The target is isopentenyl-diphosphate Delta-isomerase from the Terrabacteria group.

Target sequence: MEKWDLYTKDEKKTGKIVNKGALIPKGYYHIIVETLIKHTDGTYLVMQRSYDKKEYPGKYEGSCGGSIKAGETKEEGAIREVFEESGLVINEVTPIYYFIQKDVPAINQGYLAIISTKDKTIKYQKEETINHKWLTLKELKAFIKSDEYNESHASRLGTYLDTLNE

Starting binder sequence: EKGYTIEELRKLMKEKGNPDYDLIDYILSRLADAESEEELEDPEMRKVYRALQEGKLTLKALEEFVEYVKKGRVGESQ

Backbone model:
């Protein structure tokens, strides 16, 4: 059973631990990490959700993400989620955005991971992901506005992408 | 009263311009993440989860649950 540490708004552990999906008391937060993967060839990874998913079936999102588990750092959680969802092994991540939405008990940390390996093969997480794309920045900016992309993800990624010149 | 799926609820709440949409989106994601009713400690959340699984979760019921969450009575009382 997956468990979450609860944090204060400034990311200090409170000592409280809850089950994944629990309602979180006022003043407490869990941490969600979201990692955008860029290859040194100038392309970015997006991955397609299985059509069997309860929410956003068949939509793309990018690249990888999820809640960190109890006992993990943000960086450890990001690296684990990337491996679980894509099979890619990364060793470090760079923060690219951070926000907390009004009345939502989640801290959202965006990361960039850069890979340079010649092998761009993606190993899909069984029953979770079914496809992927490697998109240039221009293609990605257009894609996140399309009906194929998970719109709940698009705003924060789009803001970051607009800061880039490629 | 009609019950809806998560995706239908998300669309309808967004089309209505609900000022609590971000919290609704978060709540629906937490309901989708739950693998069983037994993982949920809050009795009101269990009721909402069960209704969702049975195809009976109405817009009104979700809105009432959102207000319950906003009042901060989730789980333990003080």
């Amino acid at each position: 059973m997956e468990k979450w540490d609860l944090y204060t708004k400034d990311e200090k552990k409170t000592g409280k631990i809850v089950n994944k999906g629990a309602l979180i008391p006022k003043g407490y937060y869990h941490i969600i990490v979201e990692t955008l993967i860029k290859h040194t060839d100038g392309t970015y990874l997006v991955m397609q959700r299985s059509y069997d998913k309860k929410e956003y079936p068949g939509k793309y999102e990018g690249s990888c993400g999820g809640s960190i588990k109890a006992g993990e750092t943000k960086e450890e959680g990001a690296i684990r989620e990337v491996f679980e969802e894509s099979g890619l092994v990364i060793n470090e991540v760079t923060p690219i955005y951070y926000f907390i939405q009004k009345d939502v008990p989640a801290i959202n940390q965006g990361y960039l991971a850069i890979i340079s390996t010649k092998d761009k093969t993606i190993k899909y997480q069984k029953e979770e992901t079914i496809n992927h794309k490697w998109l240039t920045l221009k293609e990605l900016k257009a894609f996140i506005k399309s009906d194929e992309y998970n719109e709940s993800h698009a705003s924060r990624l789009g803001t970051y992408l607009d800061t880039l010149n490629e | 009263e009609k019950g809806y799926t998560i995706e239908e609820l998300r669309k309808l709440m967004k089309e209505k311009g609900n000022p609590d949409y971000d919290l609704i989106d978060y709540i629906l994601s937490r309901l989708a993440d739950a693998e069983s009713e037994e993982e949920l400690e809050d009795p009101e959340m269990r009721k909402v989860y069960r209704a969702l699984q049975e195809g009976k979760l109405t817009l009104k019921a979700l809105e009432e649950f959102v207000e319950y969450v906003k009042k901060g009575r989730v789980g333990e009382s003080q």

All structures and binding outcomes described here are computed predictions, not measurements.

## R10M and Y26Q

In the starting binder, our first parent, R10 on helix 1 forms a salt bridge with target E55 and rests against target Y56. Binder Y26, on helix 2, hydrogen-bonds to target H30 and nestles against target H30, V104, P105 and A106. How would you describe the impact of R10M with Y26Q on binding?

Strongly negative, the prediction says. The mutant has no reliable placement on the target. Methionine lacks arginine's charge and glutamine lacks tyrosine's ring, so either loss could be responsible.

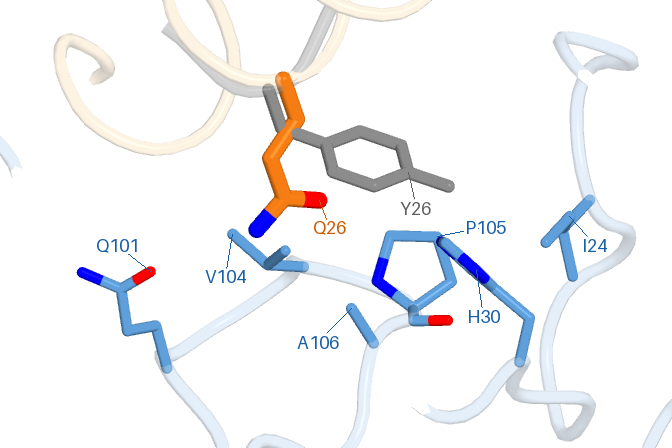
Y26Q is laid onto the parent's pose near target I24, H30, Q101, V104, P105 and A106, with the old side chain gray, the new one orange and target residues blue. Throughout, dashed lines are the polar contacts of just the one model drawn; a bond that most other predictions lack is treated as absent in the text.

## R10W and Y26T

Take the same binder positions, R10 beside target E55 and Y56, and Y26 beside target H30. Does R10W with Y26T make this a better binder?

No, it is predicted to be a far worse one, again without a convincing pose. Tryptophan is large but cannot form a salt bridge, and threonine is probably too short to reach where tyrosine does. We cannot divide the blame between them.

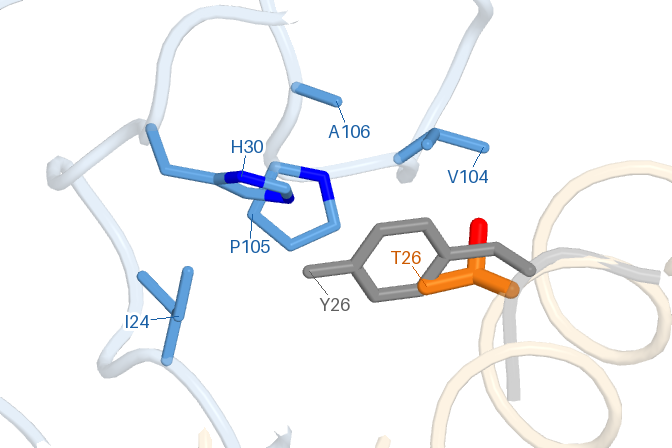
Y26T is laid onto the parent's pose among target I24, H30, V104, P105 and A106.

## V74E

Binder V74 sits on helix 4 and makes no lasting contact with the target. Is V74E an upgrade?

No, a large predicted downgrade, and the mutant finds no dependable way to dock. The edit puts a negative charge in place of a small hydrophobic group, but the parent's contacts do not explain why that costs so much.

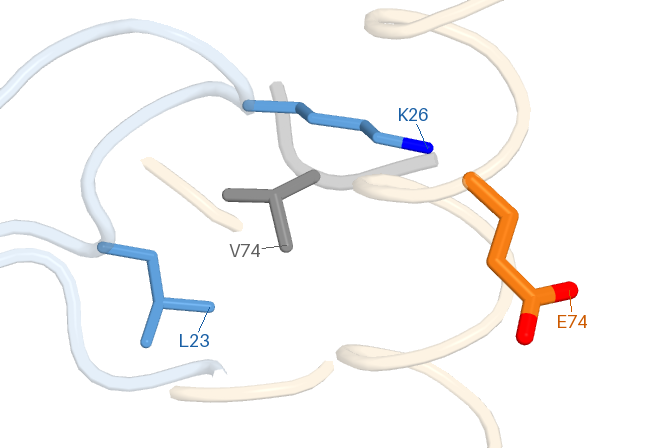
V74E is overlaid on the parent's pose with target L23 and K26.

## L23R

The binder's L23, on helix 2, lies against target D103. Hypothetically, would L23R make this binder worse at binding the target or better?

Much worse, as modelled, with no trustworthy pose to inspect. An arginine next to an aspartate suggests a salt bridge, but that takes suitable geometry as well as opposite charges. Perhaps this spot needs leucine's compact, nonpolar shape.

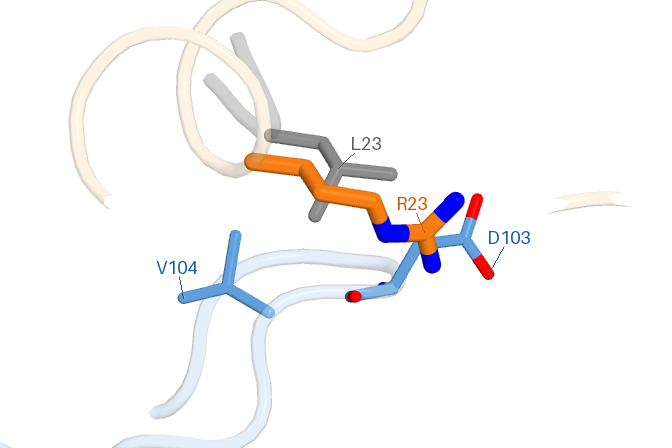
Binder edit L23R is laid onto the parent's pose beside target D103 and V104.

## E7K

Binder E7, on helix 1, leans on target P57. Should we expect the charge reversal E7K to leave binding intact, or change it?

Leave it about intact, by prediction, and the parent stays. K7 has no steady partner, while binder L23 gains contact with target V104. The contact with proline appears to be dispensable, or else is offset by the new one.

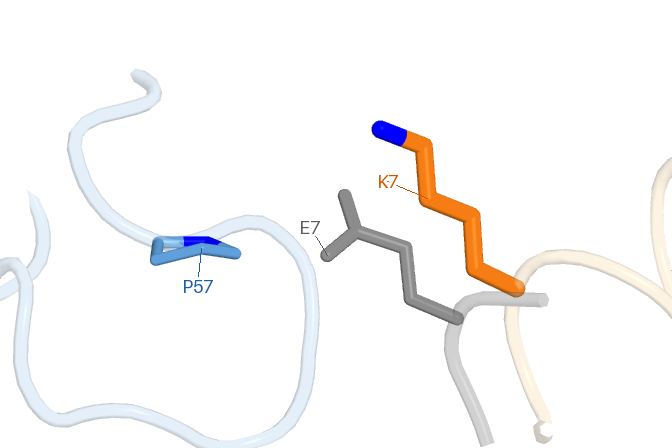
E7K is shown with target P57.

## V74R

Return to binder V74 on helix 4, which has no regular partner on the target. How would you describe the impact of V74R?

Positive, according to the prediction, and this mutant becomes the parent. R74 only grazes target K26, and binder L40 now meets target G21. These contacts leave the gain largely unexplained. Position 74 prefers arginine to valine and fares badly with glutamate, although simple attraction to the nearby lysine would favor glutamate. The effect may be indirect, through the binder's shape or seating.

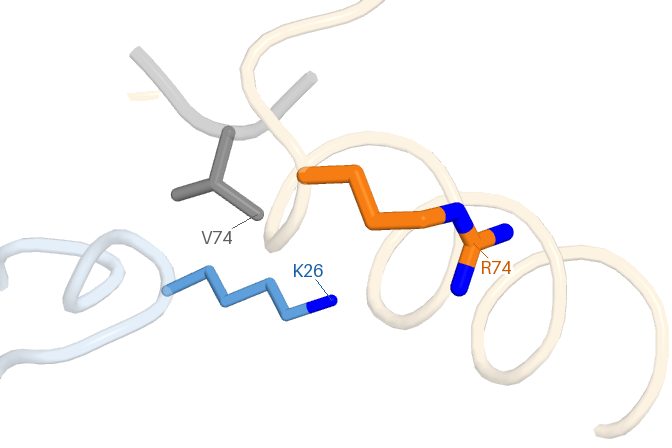
V74R is shown near target K26, with the old binder laid onto the new pose.

## R30F

In the new parent, binder R30 on helix 2 lies against target W4. Does R30F make this a better binder?

No, a worse one in the prediction. F30 keeps the contact with target W4 and adds target G21. Binder D33 gains a salt bridge with target K20 and is no longer close to the like charge of target E55, and binder V69 meets target L23, while binder L40 leaves target G21. Much of that sounds favorable, so the contacts alone do not account for the result. A rigid ring may fit here less comfortably than a flexible chain.

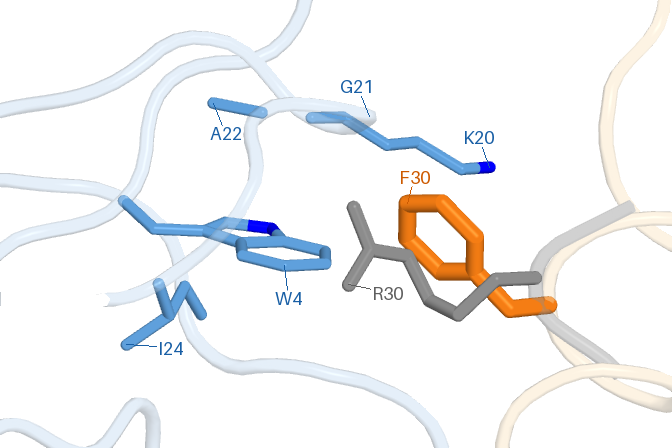
R30F is shown among target W4, K20, G21, A22 and I24.

## D25Q and Y26I

On helix 2, binder D25 just brushes target Y56 and S152, while its neighbor Y26 hydrogen-bonds to target H30 and lies along target V104 to A106. Is D25Q with Y26I an upgrade?

No, a steep downgrade is predicted, and no clear pose emerges. Isoleucine is hydrophobic but has neither a flat ring nor a hydroxyl. Losing Y26 is a plausible cause, though so far it has always been changed alongside another residue.

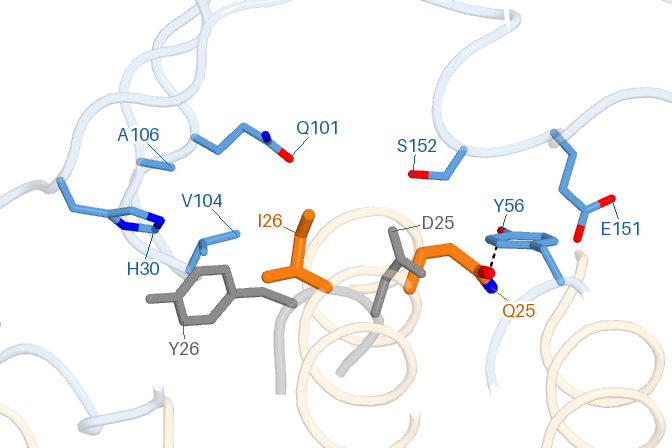
Y26I and D25Q are shown with target H30, Y56, Q101, V104, A106, E151 and S152.

## A34D and M45H

Binder A34, in a loop, makes a backbone hydrogen bond to target K54, and binder M45 on helix 3 presses against the target's L23. Would A34D with M45H make binding worse or better?

Far worse, by computation, with the binder's position left uncertain. Histidine is a more polar, less pliable partner for leucine than methionine is, and aspartate could disturb the loop. Either edit, or both, may do the damage.

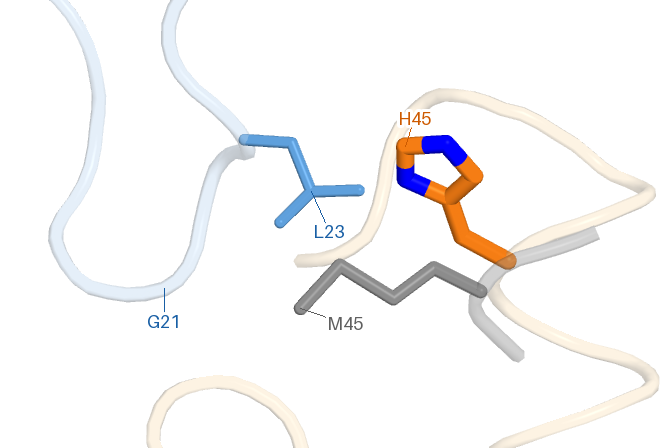
M45H is shown beside target G21 and L23.

## R30I

Consider binder R30 again, resting on target W4. Should we expect R30I to leave binding intact, or change it?

Change it, for the worse, the prediction says. I30 touches target G21 instead of W4. Binder S29 loses its hydrogen bond to target E55, and binder Y26 and L40 part from target A106 and G21, respectively. Isoleucine branches close to the backbone and may shift how helix 2 sits. Like phenylalanine, it is less adaptable than arginine.

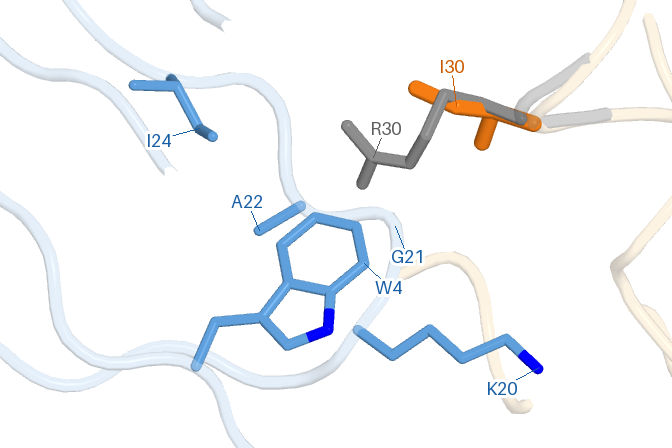
R30I is shown among target W4, K20, G21, A22 and I24.

## Y26F

Binder Y26 sets its ring against target H30, V104, P105 and A106 and hydrogen-bonds to that histidine. Y26F removes only the hydroxyl. How would you describe its impact?

Strongly negative in the prediction, and the mutant has no credible docked pose. Here the edit stands alone, so we can infer that the ring is not enough. The hydroxyl's bond to target H30 probably anchors helix 2, which would also fit the poor showing of the mutants carrying glutamine, threonine or isoleucine here.

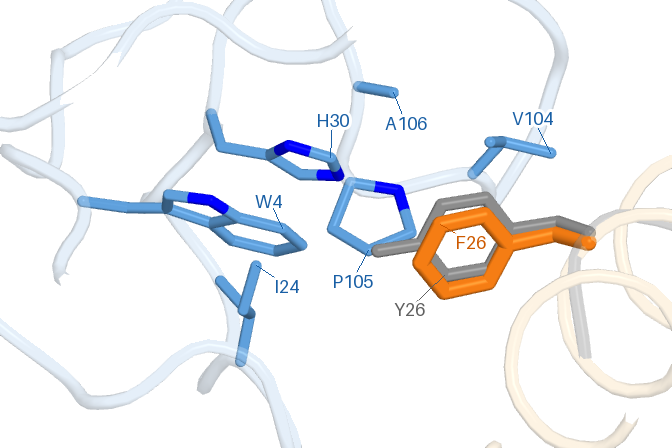
Y26F is laid onto the parent's pose among target W4, I24, H30, V104, P105 and A106.

## R10L

Binder R10 pairs its charge with target E55 and lies against target Y56. Does R10L, on its own, make this a better binder?

No, a far worse one is predicted. L10 hardly reaches target E55, and binder D25 now sits near that same negative charge. Binder Q53 gains a hydrogen bond to target K54, but binder A34 loses its own, and binder L23 leaves target D103. A long, positive side chain seems necessary beside this acidic part of the target, consistent with the mutants carrying methionine or tryptophan here.

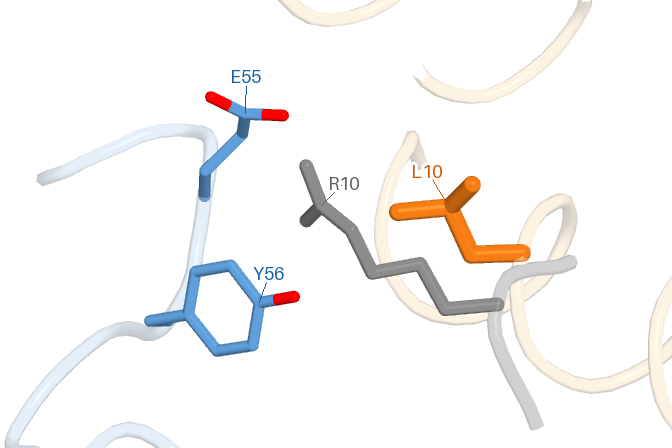
R10L is shown with target E55 and Y56.

## D22E and M45W

Binder D22 on helix 2 touches and hydrogen-bonds to target Q101, while binder M45 contacts the target's L23. Is D22E with M45W an upgrade?

No, a severe predicted downgrade, without a well-defined pose. Each edit keeps the broad chemistry but adds size. Glutamate might overshoot the hydrogen bond, or tryptophan might crowd the leucine, and this pair cannot tell us which.

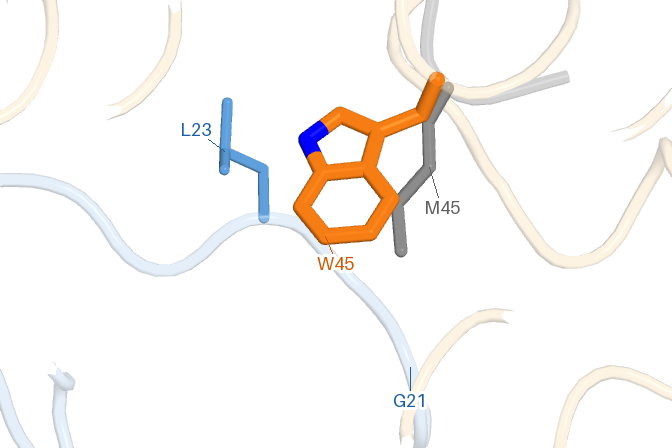
M45W is shown beside target G21 and L23.

## R73W

In the parent, binder R73 on helix 4 lies against target K26 and P105. Hypothetically, would R73W make binding worse or better?

Worse, as modelled. W73 retains those partners, adds target D103 and hydrogen-bonds to the backbone of target I24. Binder R30 also reaches target G21, and binder D20 escapes the like charge of target D103. However, binder L23 loses target D103, and binder A34 loses its bond to target K54. The bulky ring may win local contacts at the expense of the fit elsewhere.

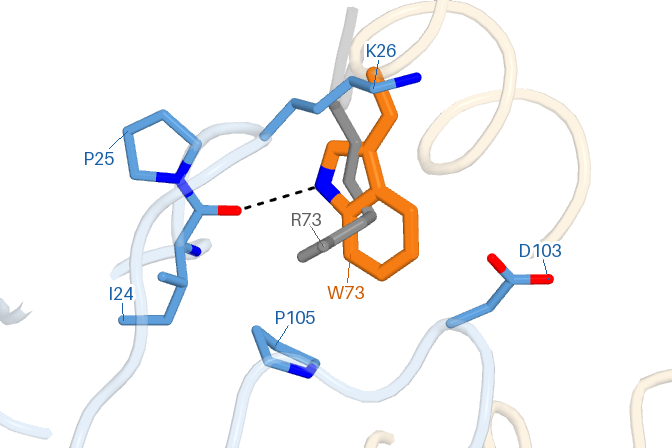
R73W is shown among target I24, P25, K26, D103 and P105.

## R30Q and R73Q

Now take both arginines, binder R30 against target W4 and binder R73 against target K26 and P105. Should we expect R30Q with R73Q to leave binding intact, or change it?

Leave it roughly intact, the computation suggests, so we keep the parent. Q30 only skims target W4 and G21, Q73 has no stable contact, and binder L40 leaves target G21. Unless the edits offset each other, neither charge is essential. The earlier setbacks at these positions more likely reflect the shapes introduced than the arginines removed.

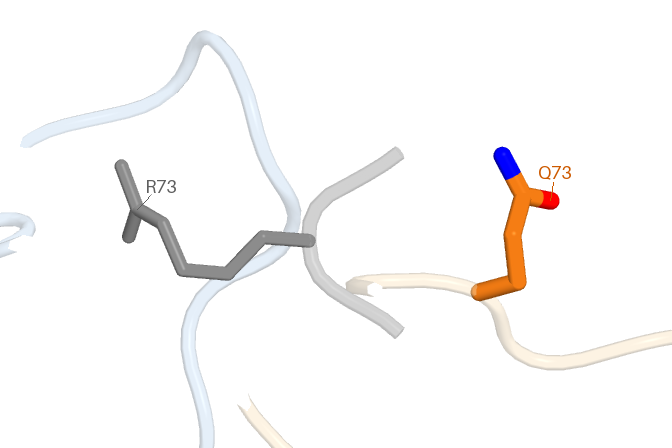
R73Q is shown with the old binder laid onto the new pose and no target residue near enough to draw.

## D25E and R30M

Binder D25 makes only glancing contact with target Y56 and S152, and binder R30 rests on target W4. How would you describe the impact of D25E with R30M?

Positive, by prediction, and both edits are kept. E25 hydrogen-bonds to target Y56, despite lying near the like charge of target E55, and M30 settles against target G21. On helix 1, binder I6 and E7 gain contacts with target K54 and E55, respectively, and binder R10 trades its salt bridge with target E55 for one with target E151. Binder Y26 loses touch with target A106, and binder A32 with target E55.

Glutamate's extra reach may allow the new bond, and methionine fits the apparent preference for flexible, unbranched chains at position 30. Neither edit is tested alone, so the credit belongs to the pair.

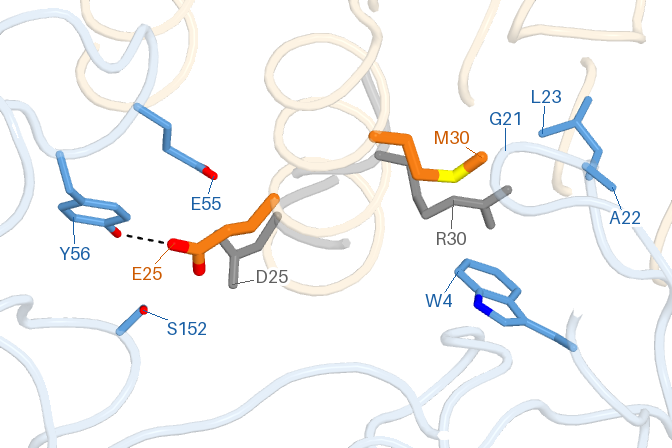
R30M and D25E are shown with target W4, G21, A22, L23, E55, Y56 and S152.

## The best design and what the target wants

The best design of the series carries D25E, R30M and V74R. It is predicted to bind far better than the starting binder, and its interface is modelled with confidence.

Final binder sequence: EKGYTIEELRKLMKEKGNPDYDLIEYILSMLADAESEEELEDPEMRKVYRALQEGKLTLKALEEFVEYVKKGRRGESQ

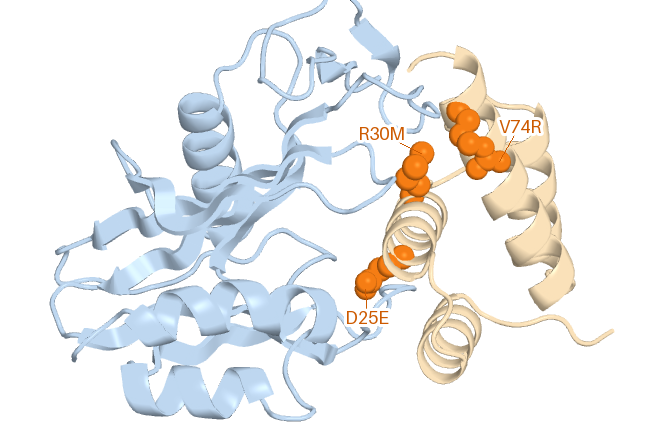
The whole final complex is shown with the target pale blue, the binder pale orange and the side chains changed by D25E, R30M and V74R as orange spheres.

So what does this target want from a binder? The predictions most clearly favor tyrosine at binder position 26, with its hydroxyl bonded to target H30 and its ring against target V104 and P105. They also favor arginine at binder position 10, beside target Y56 and within reach of target E55 or E151, and leucine over arginine at binder position 23. Paired edits give weaker support for keeping binder D22 at target Q101 and binder M45 on the target's L23, which binder F65 and V69 also contact.

Around those anchors, the predictions favor a flexible, unbranched chain at binder position 30, with the best result coming from methionine there together with glutamate at 25. They favor arginine at 74, though the reason is unclear. They disfavor glutamate at 74, phenylalanine or isoleucine at 30, and tryptophan at 73, even where a larger ring appears to touch more of the target.